User: The target is an AraC family transcriptional regulator from Gammaproteobacteria.

Target sequence: MIGLRLDGYDPDLHHDAAVAFCIRARDDELFSPRHQHRKGQLILALHGAITCEVENAMWMVPPQYAVWLPGSLPHSNHVTAGAELCFFIY

Starting nanobody, numbered sequentially along the chain: EVQLVESGGGVVQPGGSLRLSCVASRITISNNIMAWYRQTPGNQRDWLATILSSGLKLYADSVKGRFTVSRDNAKNTVYLQMNSLRPEDTALYYCRDLTNGYWGQGTLVTVSS

Folding the sequences together gives this model.
């Protein structure tokens, strides 16, 4: 059973198995350059869109869709103006 | 009017350190998701670090291990500790309230010999 235990679990940051939050872009595009983290993340678009680029692929996530990015996967993000996104990190 | 005011920028030599502060007024940021961005002329603002209300921290690869985001809710303030600074870290640094979408005015950091 690979992945049953989250290796990136930090007791000071995570009293629960998952963290969820939402952000607003307002009038600005937002850019997250290449990064990675041990925890995986689910990104849900409520409004606008987010584009996630990985080494050999690019995914545009329109409203009402989500993308799962496994832990330790290098990626960059581009968020359209007016976007509202929710992130689930575990 | 809501304000985010960055301070602590300046000129520093490569390998040096600076601590940036972002003080919020007319909002309480203790429950908000706060982030740092930077911008060089002619380019977009690039995300550097995020801190959640829970204390979870995320970093862009270019700064991981060198920069540390933190907050002091009693002072309504977010910090960016920048260590091992490089010339490519020269930029205008902004804090952002990601929850509500507000920007600060920016503080200039110059890393130069």
């Amino acid at each position: 059973m690979i992945g049953l235990r989250l290796d990136g679990y930090d007791p000071d940051l995570h009293h629960d198995a998952a963290v969820a939050f939402c952000i607003r872009a307002r009038d600005d595009e937002l850019f997250s350059p290449r990064h990675q983290h041990r925890k995986g993340q689910l990104i849900l678009a409520l409004h606008g869109a987010i584009t996630c680029e990985v080494e050999n692929a690019m995914w545009m996530v329109p409203p009402q869709y989500a993308v799962w990015l496994p832990g330790s996967l290098p990626h960059s993000n581009h968020v359209t103006a007016g976007a509202e996104l929710c992130f689930f990190i575990y | 009017e809501v304000q985010l005011v960055e301070s602590g920028g300046g000129v520093v030599q490569p390998g040096g350190s600076l601590r940036l502060s972002c003080v919020a007024s007319r909002i309480t940021i203790s429950n908000n998701i706060m982030a740092w961005y930077r911008q060089t002329p002619g380019n977009q603002r690039d995300w550097l670090a995020t801190i959640l209300s829970s204390g979870l921290k995320l970093y862009a690869d270019s700064v991981k291990g060198r920069f540390t985001v933190s907050r002091d809710n009693a002072k309504n303030t977010v910090y960016l500790q920048m260590n091992s600074l490089r010339p490519e870290d020269t930029a205008l640094y902004y804090c952002r309230d990601l929850t509500n979408g507000y920007w600060g005015q920016g503080t200039l950091v110059t890393v130069s010999s």

All structures and outcomes here come from computational predictions of the binding interface, not from measurements. What does L56F, in the binder's CDR2, do?

Advisor: It is predicted to be deleterious. L56 rests against the target's V19 and I89, but with phenylalanine the complex has no reliable predicted arrangement. A rigid ring may be too bulky for this spot. The starting design remains the baseline.

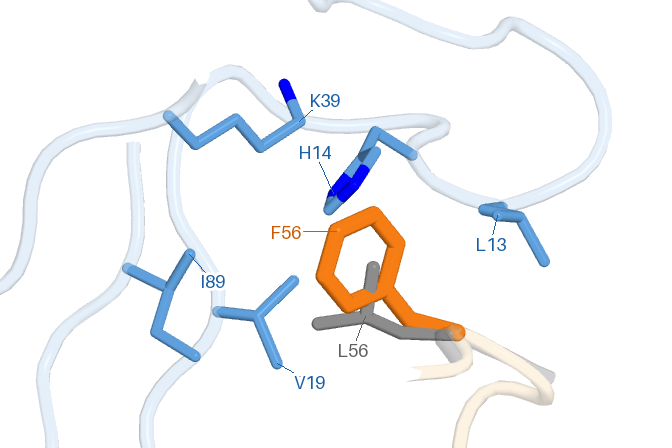
L56F overlaid on the earlier pose near target V19, K39 and I89, with the old side chain gray, the new one orange and target residues blue. Throughout, dashed lines are the polar contacts of just the one model drawn; the description keeps to bonds found in a majority of the models.

User: What about Y59L, also in CDR2?

Advisor: The calculation disfavors it, so the baseline stands. Y59 only grazes the target's H35 and Q36, yet the leucine mutant cannot be placed with confidence. Such light contact doesn't explain the loss; the ring may instead support the nanobody's own structure.

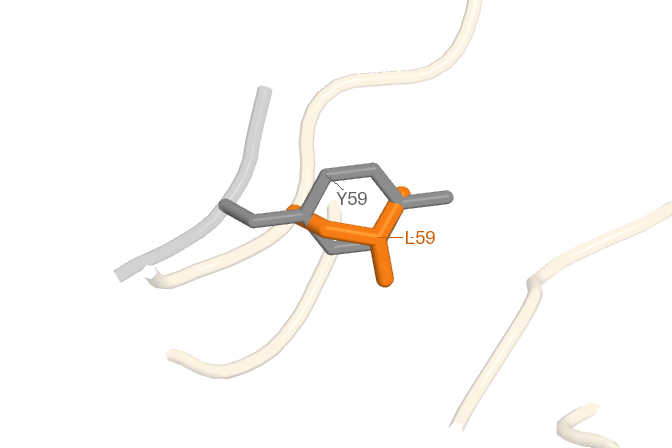
Y59L, with no target residue close enough to draw.

User: And S53H, in the same loop?

Advisor: This is a predicted gain and becomes the baseline. S53 makes no consistent contact, whereas histidine just reaches the target's V19, A20 and F21. The larger side chain probably begins to cover this nonpolar stretch of strand, which serine is too short to reach.

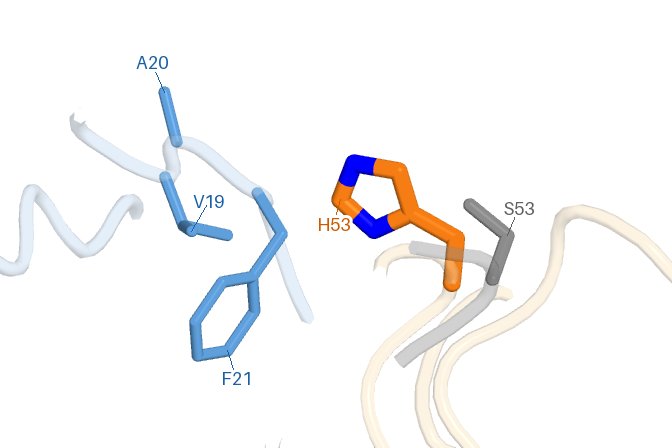
S53H beside target V19, A20 and F21.

User: How does L52Y in CDR2 fare together with L98N, G101R and Y102I in CDR3?

Advisor: The combination is strongly disfavored by the calculation and is dropped. In the baseline, L52 lies against the target's V19 and F21, while L98 meets I23 and forms a backbone hydrogen bond with R24. G101 skims the target's R24 and R26, and Y102 both leans on and hydrogen-bonds to R26. The mutant yields no dependable pose, and no single mutation can be blamed from this result.

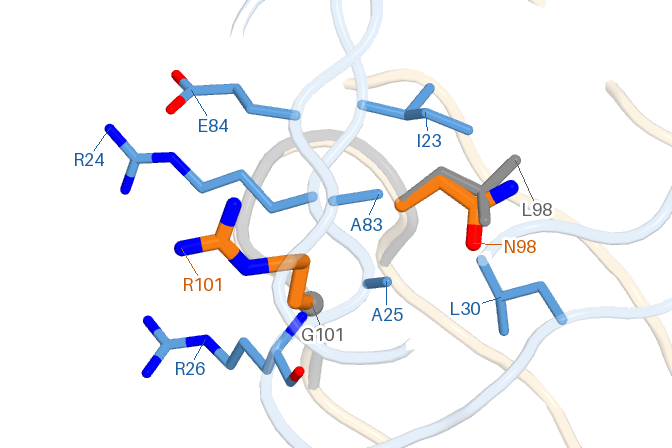
L98N and G101R overlaid on the earlier pose near target I23, R24, A25, R26 and L30.

User: What does G101R do alone?

Advisor: It gives a large predicted loss, with no convincing placement on the target, and the baseline holds. Arginine brings bulk and positive charge next to the target's R24 and R26, and it may also block a backbone shape that glycine allows. This mutation could be enough to account for the preceding loss, though that doesn't clear the other three.

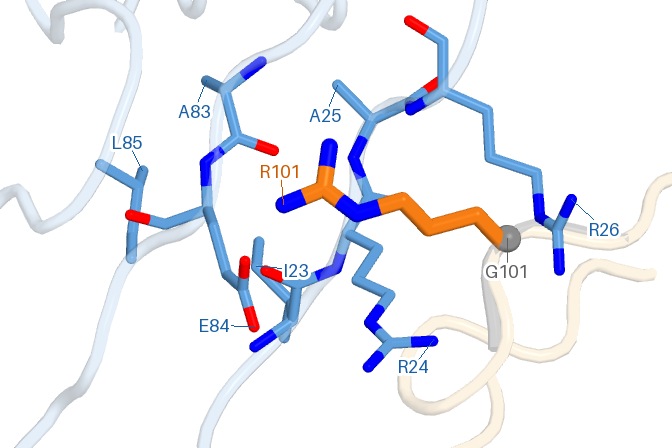
G101R overlaid on the earlier pose near target R24, R26 and E84.

User: What happens with H53L, L58I, Y59N and G101L together?

Advisor: They are predicted to be strongly deleterious, leaving the baseline as it is. Beforehand, L58 sits against the target's H37, with lighter touches from H53 to V19 through F21, Y59 to H35, and G101 to R24 and R26. Afterward, the binding geometry is uncertain. Replacing Y59 and G101 is suspect given the earlier single mutants, but the effects cannot be separated here.

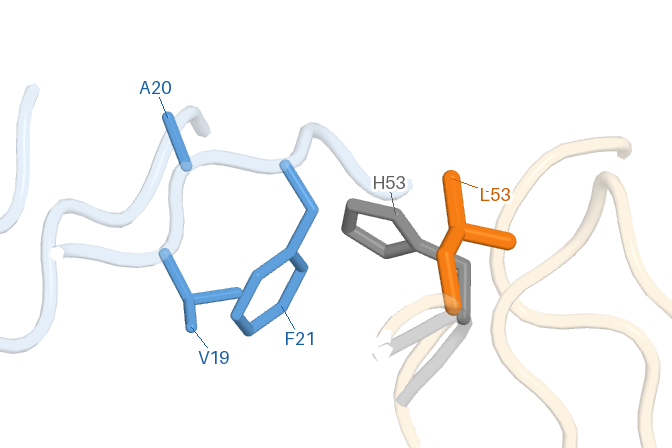
H53L overlaid on the earlier pose beside target V19, A20 and F21.

User: How about L98M, in CDR3?

Advisor: The calculation favors it, and it joins S53H in the baseline. Like leucine, methionine nestles against the target's I23 and keeps the backbone hydrogen bond with R24. Elsewhere, the salt bridge from binder R96 to target D28 disappears, as does the hydrogen bond from binder Y102 to target R26. The contacts therefore don't explain the gain, although a flexible, unbranched side chain may fit I23 more comfortably.

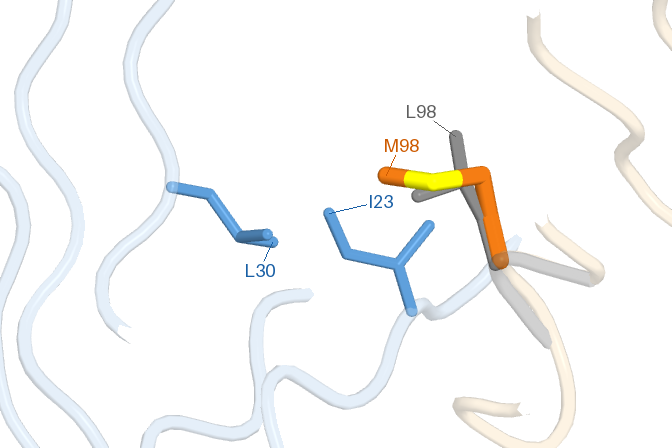
L98M beside target I23 and L30.

User: What is the effect of Y102P, at the end of CDR3?

Advisor: A large loss is predicted, so tyrosine stays. Y102 lies against the target's R26, and the proline mutant has no trustworthy pose. Proline removes a broad aromatic face suited to arginine and constrains the backbone, either of which could unsettle the loop.

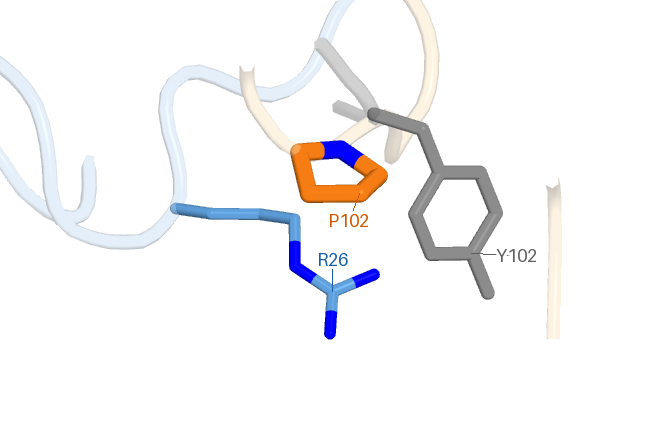
Y102P overlaid on the earlier pose beside target R26.

User: And N31D, in CDR1?

Advisor: It is predicted to be neutral and is not adopted. Neither asparagine nor aspartate contacts the target consistently, which fits the lack of effect. The hydrogen bond from binder Y102 to target R26 returns without a clear benefit.

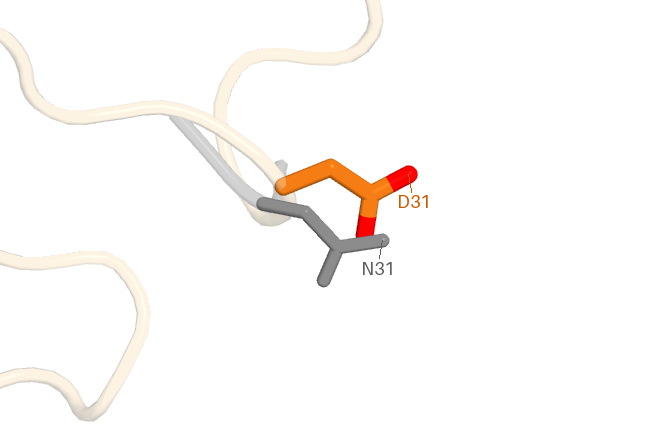
N31D, with no target residue near enough to show.

User: What does R96W do, at the base of CDR3?

Advisor: It is heavily disfavored by the calculation, and the baseline keeps arginine. R96 hydrogen-bonds to the backbone of the target's R24 and A25 and rests on A25 and L30. With tryptophan, no reliable complex emerges. A bulky indole probably cannot reproduce arginine's long reach and multiple hydrogen-bond donors.

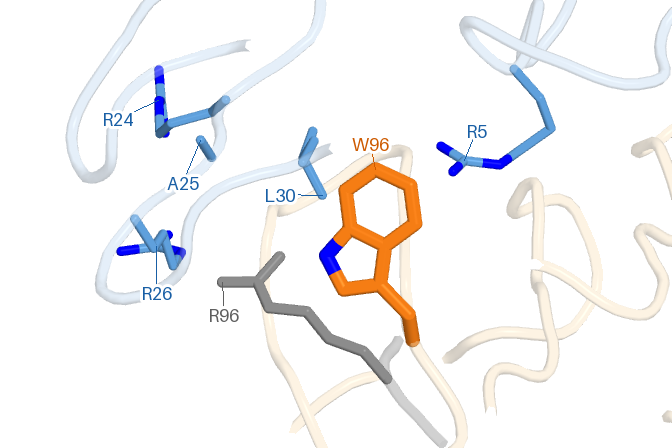
R96W near target R24, A25, R26 and L30.

User: What about Y59F, in CDR2?

Advisor: The prediction is neutral, so Y59 remains. Phenylalanine brushes the target's H35 just as tyrosine does, although binder S54 loses its contact with target V19. Set beside Y59L, this suggests that the aromatic ring matters and the hydroxyl is dispensable.

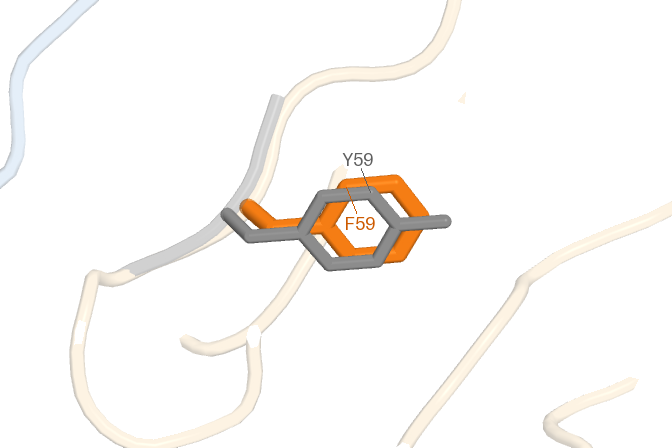
Y59F, with no target residue within drawing distance.

User: How do I29V and N31D in CDR1 fare with L56D and L58F in CDR2?

Advisor: Together they are predicted to be beneficial, and all four enter the baseline. Positions 29 and 31 have no consistent target contact before or after. L56, which by now only grazes the target's K39 and I89, becomes an aspartate that forms a salt bridge with K39. F58 keeps leucine's contact with target H37 and also reaches I89. Elsewhere, binder T99 gains a backbone hydrogen bond to R24 and Y102 regains its bond to R26, while L52 loses contact with V19.

The charge pairing and wider aromatic packing are plausible causes, especially as N31D alone is neutral, but neither CDR2 mutation is tested by itself.

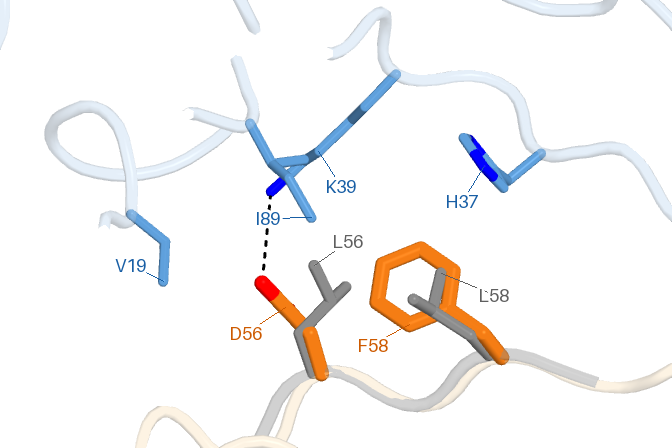
L56D and L58F among target V19, H37, K39 and I89.

User: What about H53T and S54K in CDR2, with R96L and N100Y in CDR3?

Advisor: This mutant shows a large predicted loss and is set aside. In the baseline, H53 sits on the target's F21 and S54 on V19. R96 bonds to the backbone of target R24 and A25 and touches L30, and N100 makes a backbone hydrogen bond to R26. The mutant has no well-defined pose. Leucine cannot supply R96's side-chain hydrogen bonds, which may contribute, but the other mutations could matter too.

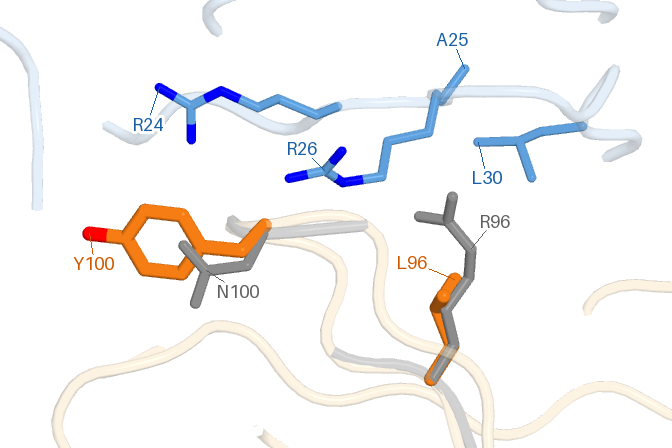
R96L and N100Y overlaid on the earlier pose near target R24, A25, R26 and L30.

User: What does G101R do on the current baseline?

Advisor: Again it is predicted to be strongly deleterious, and it is discarded. Glycine still lies at the edge of the target's R24 and R26, and arginine again leaves the placement unresolved. The intervening gains apparently do nothing to accommodate it.

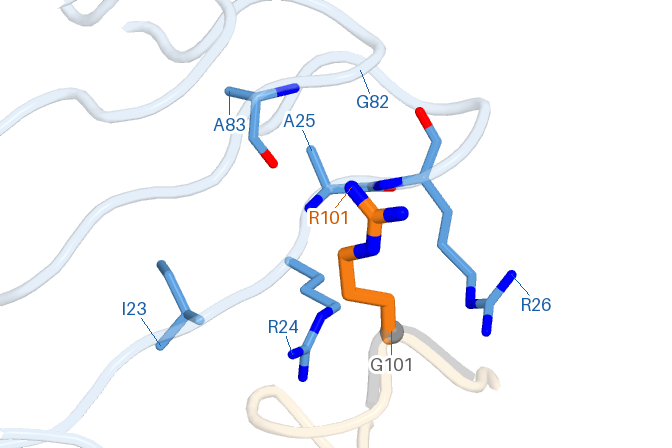
G101R overlaid on the earlier pose near target I23, R24, A25 and R26.

User: And its neighbor, N100E?

Advisor: The calculation finds it neutral, so the baseline keeps N100. Glutamate retains the backbone hydrogen bond to the target's R26 and adds a salt bridge with R24, while binder R96 recovers its bridge to target D28. These additions bring no clear advantage, perhaps because pairing charges barely repays the cost of taking them out of water.

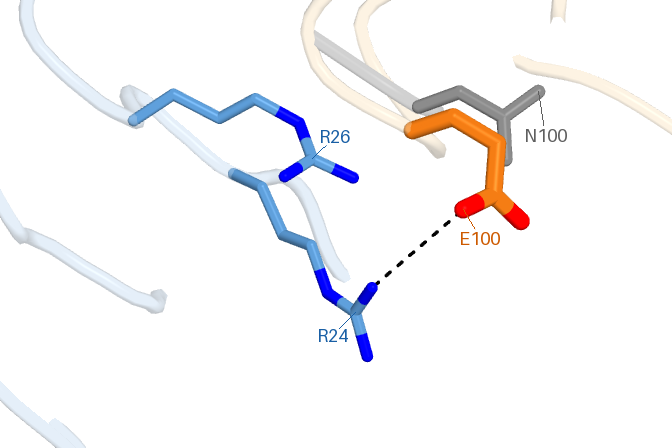
N100E beside target R24 and R26.

User: What happens with L52G, in CDR2?

Advisor: It comes out as a predicted loss and is not kept. L52 presses against the target's F21, whereas glycine makes no lasting contact. Binder S54 also loses target V19, and D56 loses its salt bridge with K39. Leucine therefore seems both to supply nonpolar surface and to hold the surrounding loop in position.

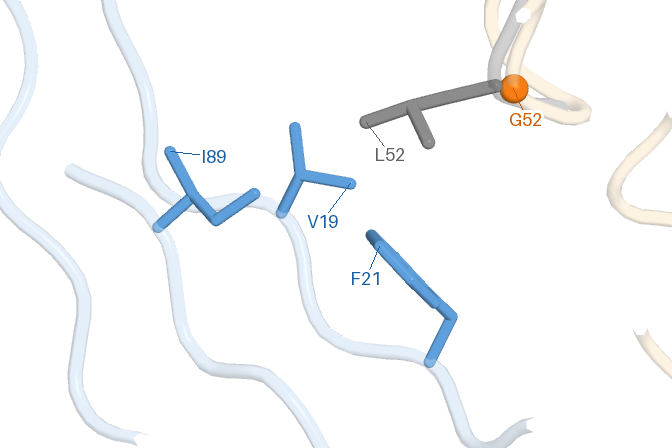
L52G near target V19, F21 and I89.

User: And G101Y, in CDR3?

Advisor: The calculation strongly disfavors it, and the baseline is unchanged. Glycine's light contact with the target's R24 and R26 gives way to a complex with no credible pose. Tyrosine is uncharged, so charge repulsion alone cannot explain the losses at this position. Limited room or a need for glycine's backbone flexibility fits all the substitutions tried.

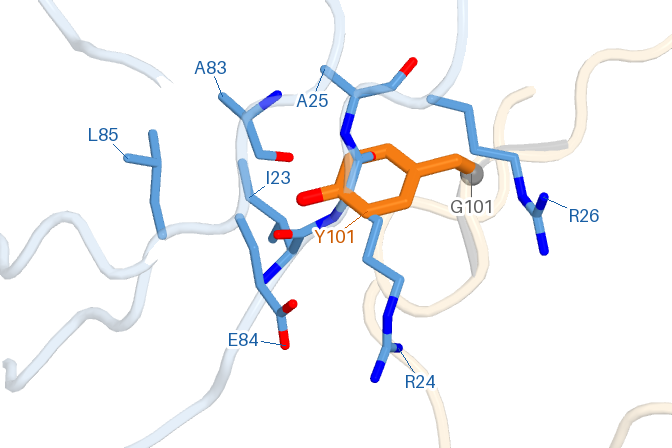
G101Y overlaid on the earlier pose near target R24, R26 and E84.

User: Which design is best overall, and what does this target want from a binder?

Advisor: The best carries I29V, N31D, S53H, L56D, L58F and L98M. The calculation favors it by a large margin over the start, although its predicted interface is only moderately confident.

Final sequence: EVQLVESGGGVVQPGGSLRLSCVASRITVSDNIMAWYRQTPGNQRDWLATILHSGDKFYADSVKGRFTVSRDNAKNTVYLQMNSLRPEDTALYYCRDMTNGYWGQGTLVTVSS

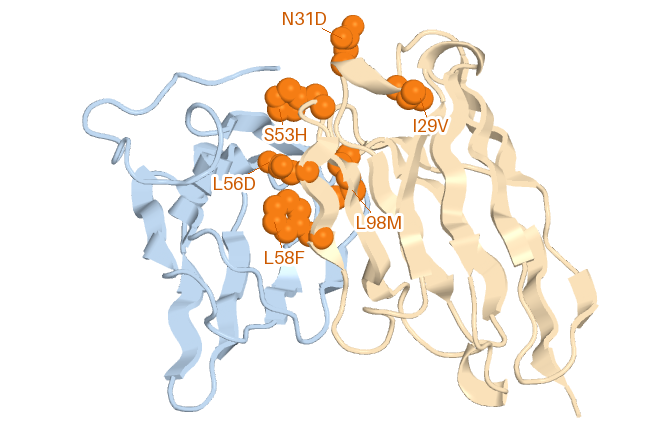
The final complex, with the target pale blue, the binder pale orange and side chains that differ from the start as orange spheres.

The predictions favor covering the target's nonpolar strand residues with binder I33, L52 and H53 on F21, S54 on V19, and a flexible hydrophobic M98 on I23. An acidic residue at binder position 56 facing K39 and an aromatic one at 58 spanning H37 and I89 are favored as part of a combination. Position 59 appears to need an aromatic ring.

Along the target's R24 to R26, the predictions favor keeping R96 as a hydrogen-bond donor, the backbone bonds from binder positions 98 to 100, glycine at 101 and tyrosine at 102. The framework contributes too, though no mutant tests it: binder Y37 and W103 cover L30, W103 bonds to D28, W47 pairs with the backbone of F31, D61 forms a salt bridge with R34, and K64 bonds to the backbone of Q36.

The calculation argues against larger residues at binder position 101, tryptophan at 96, proline at 102, phenylalanine at 56, leucine at 59 and glycine at 52. Extra salt bridges do not guarantee a predicted gain, and preserving the shape and packing of the loops appears to count for more.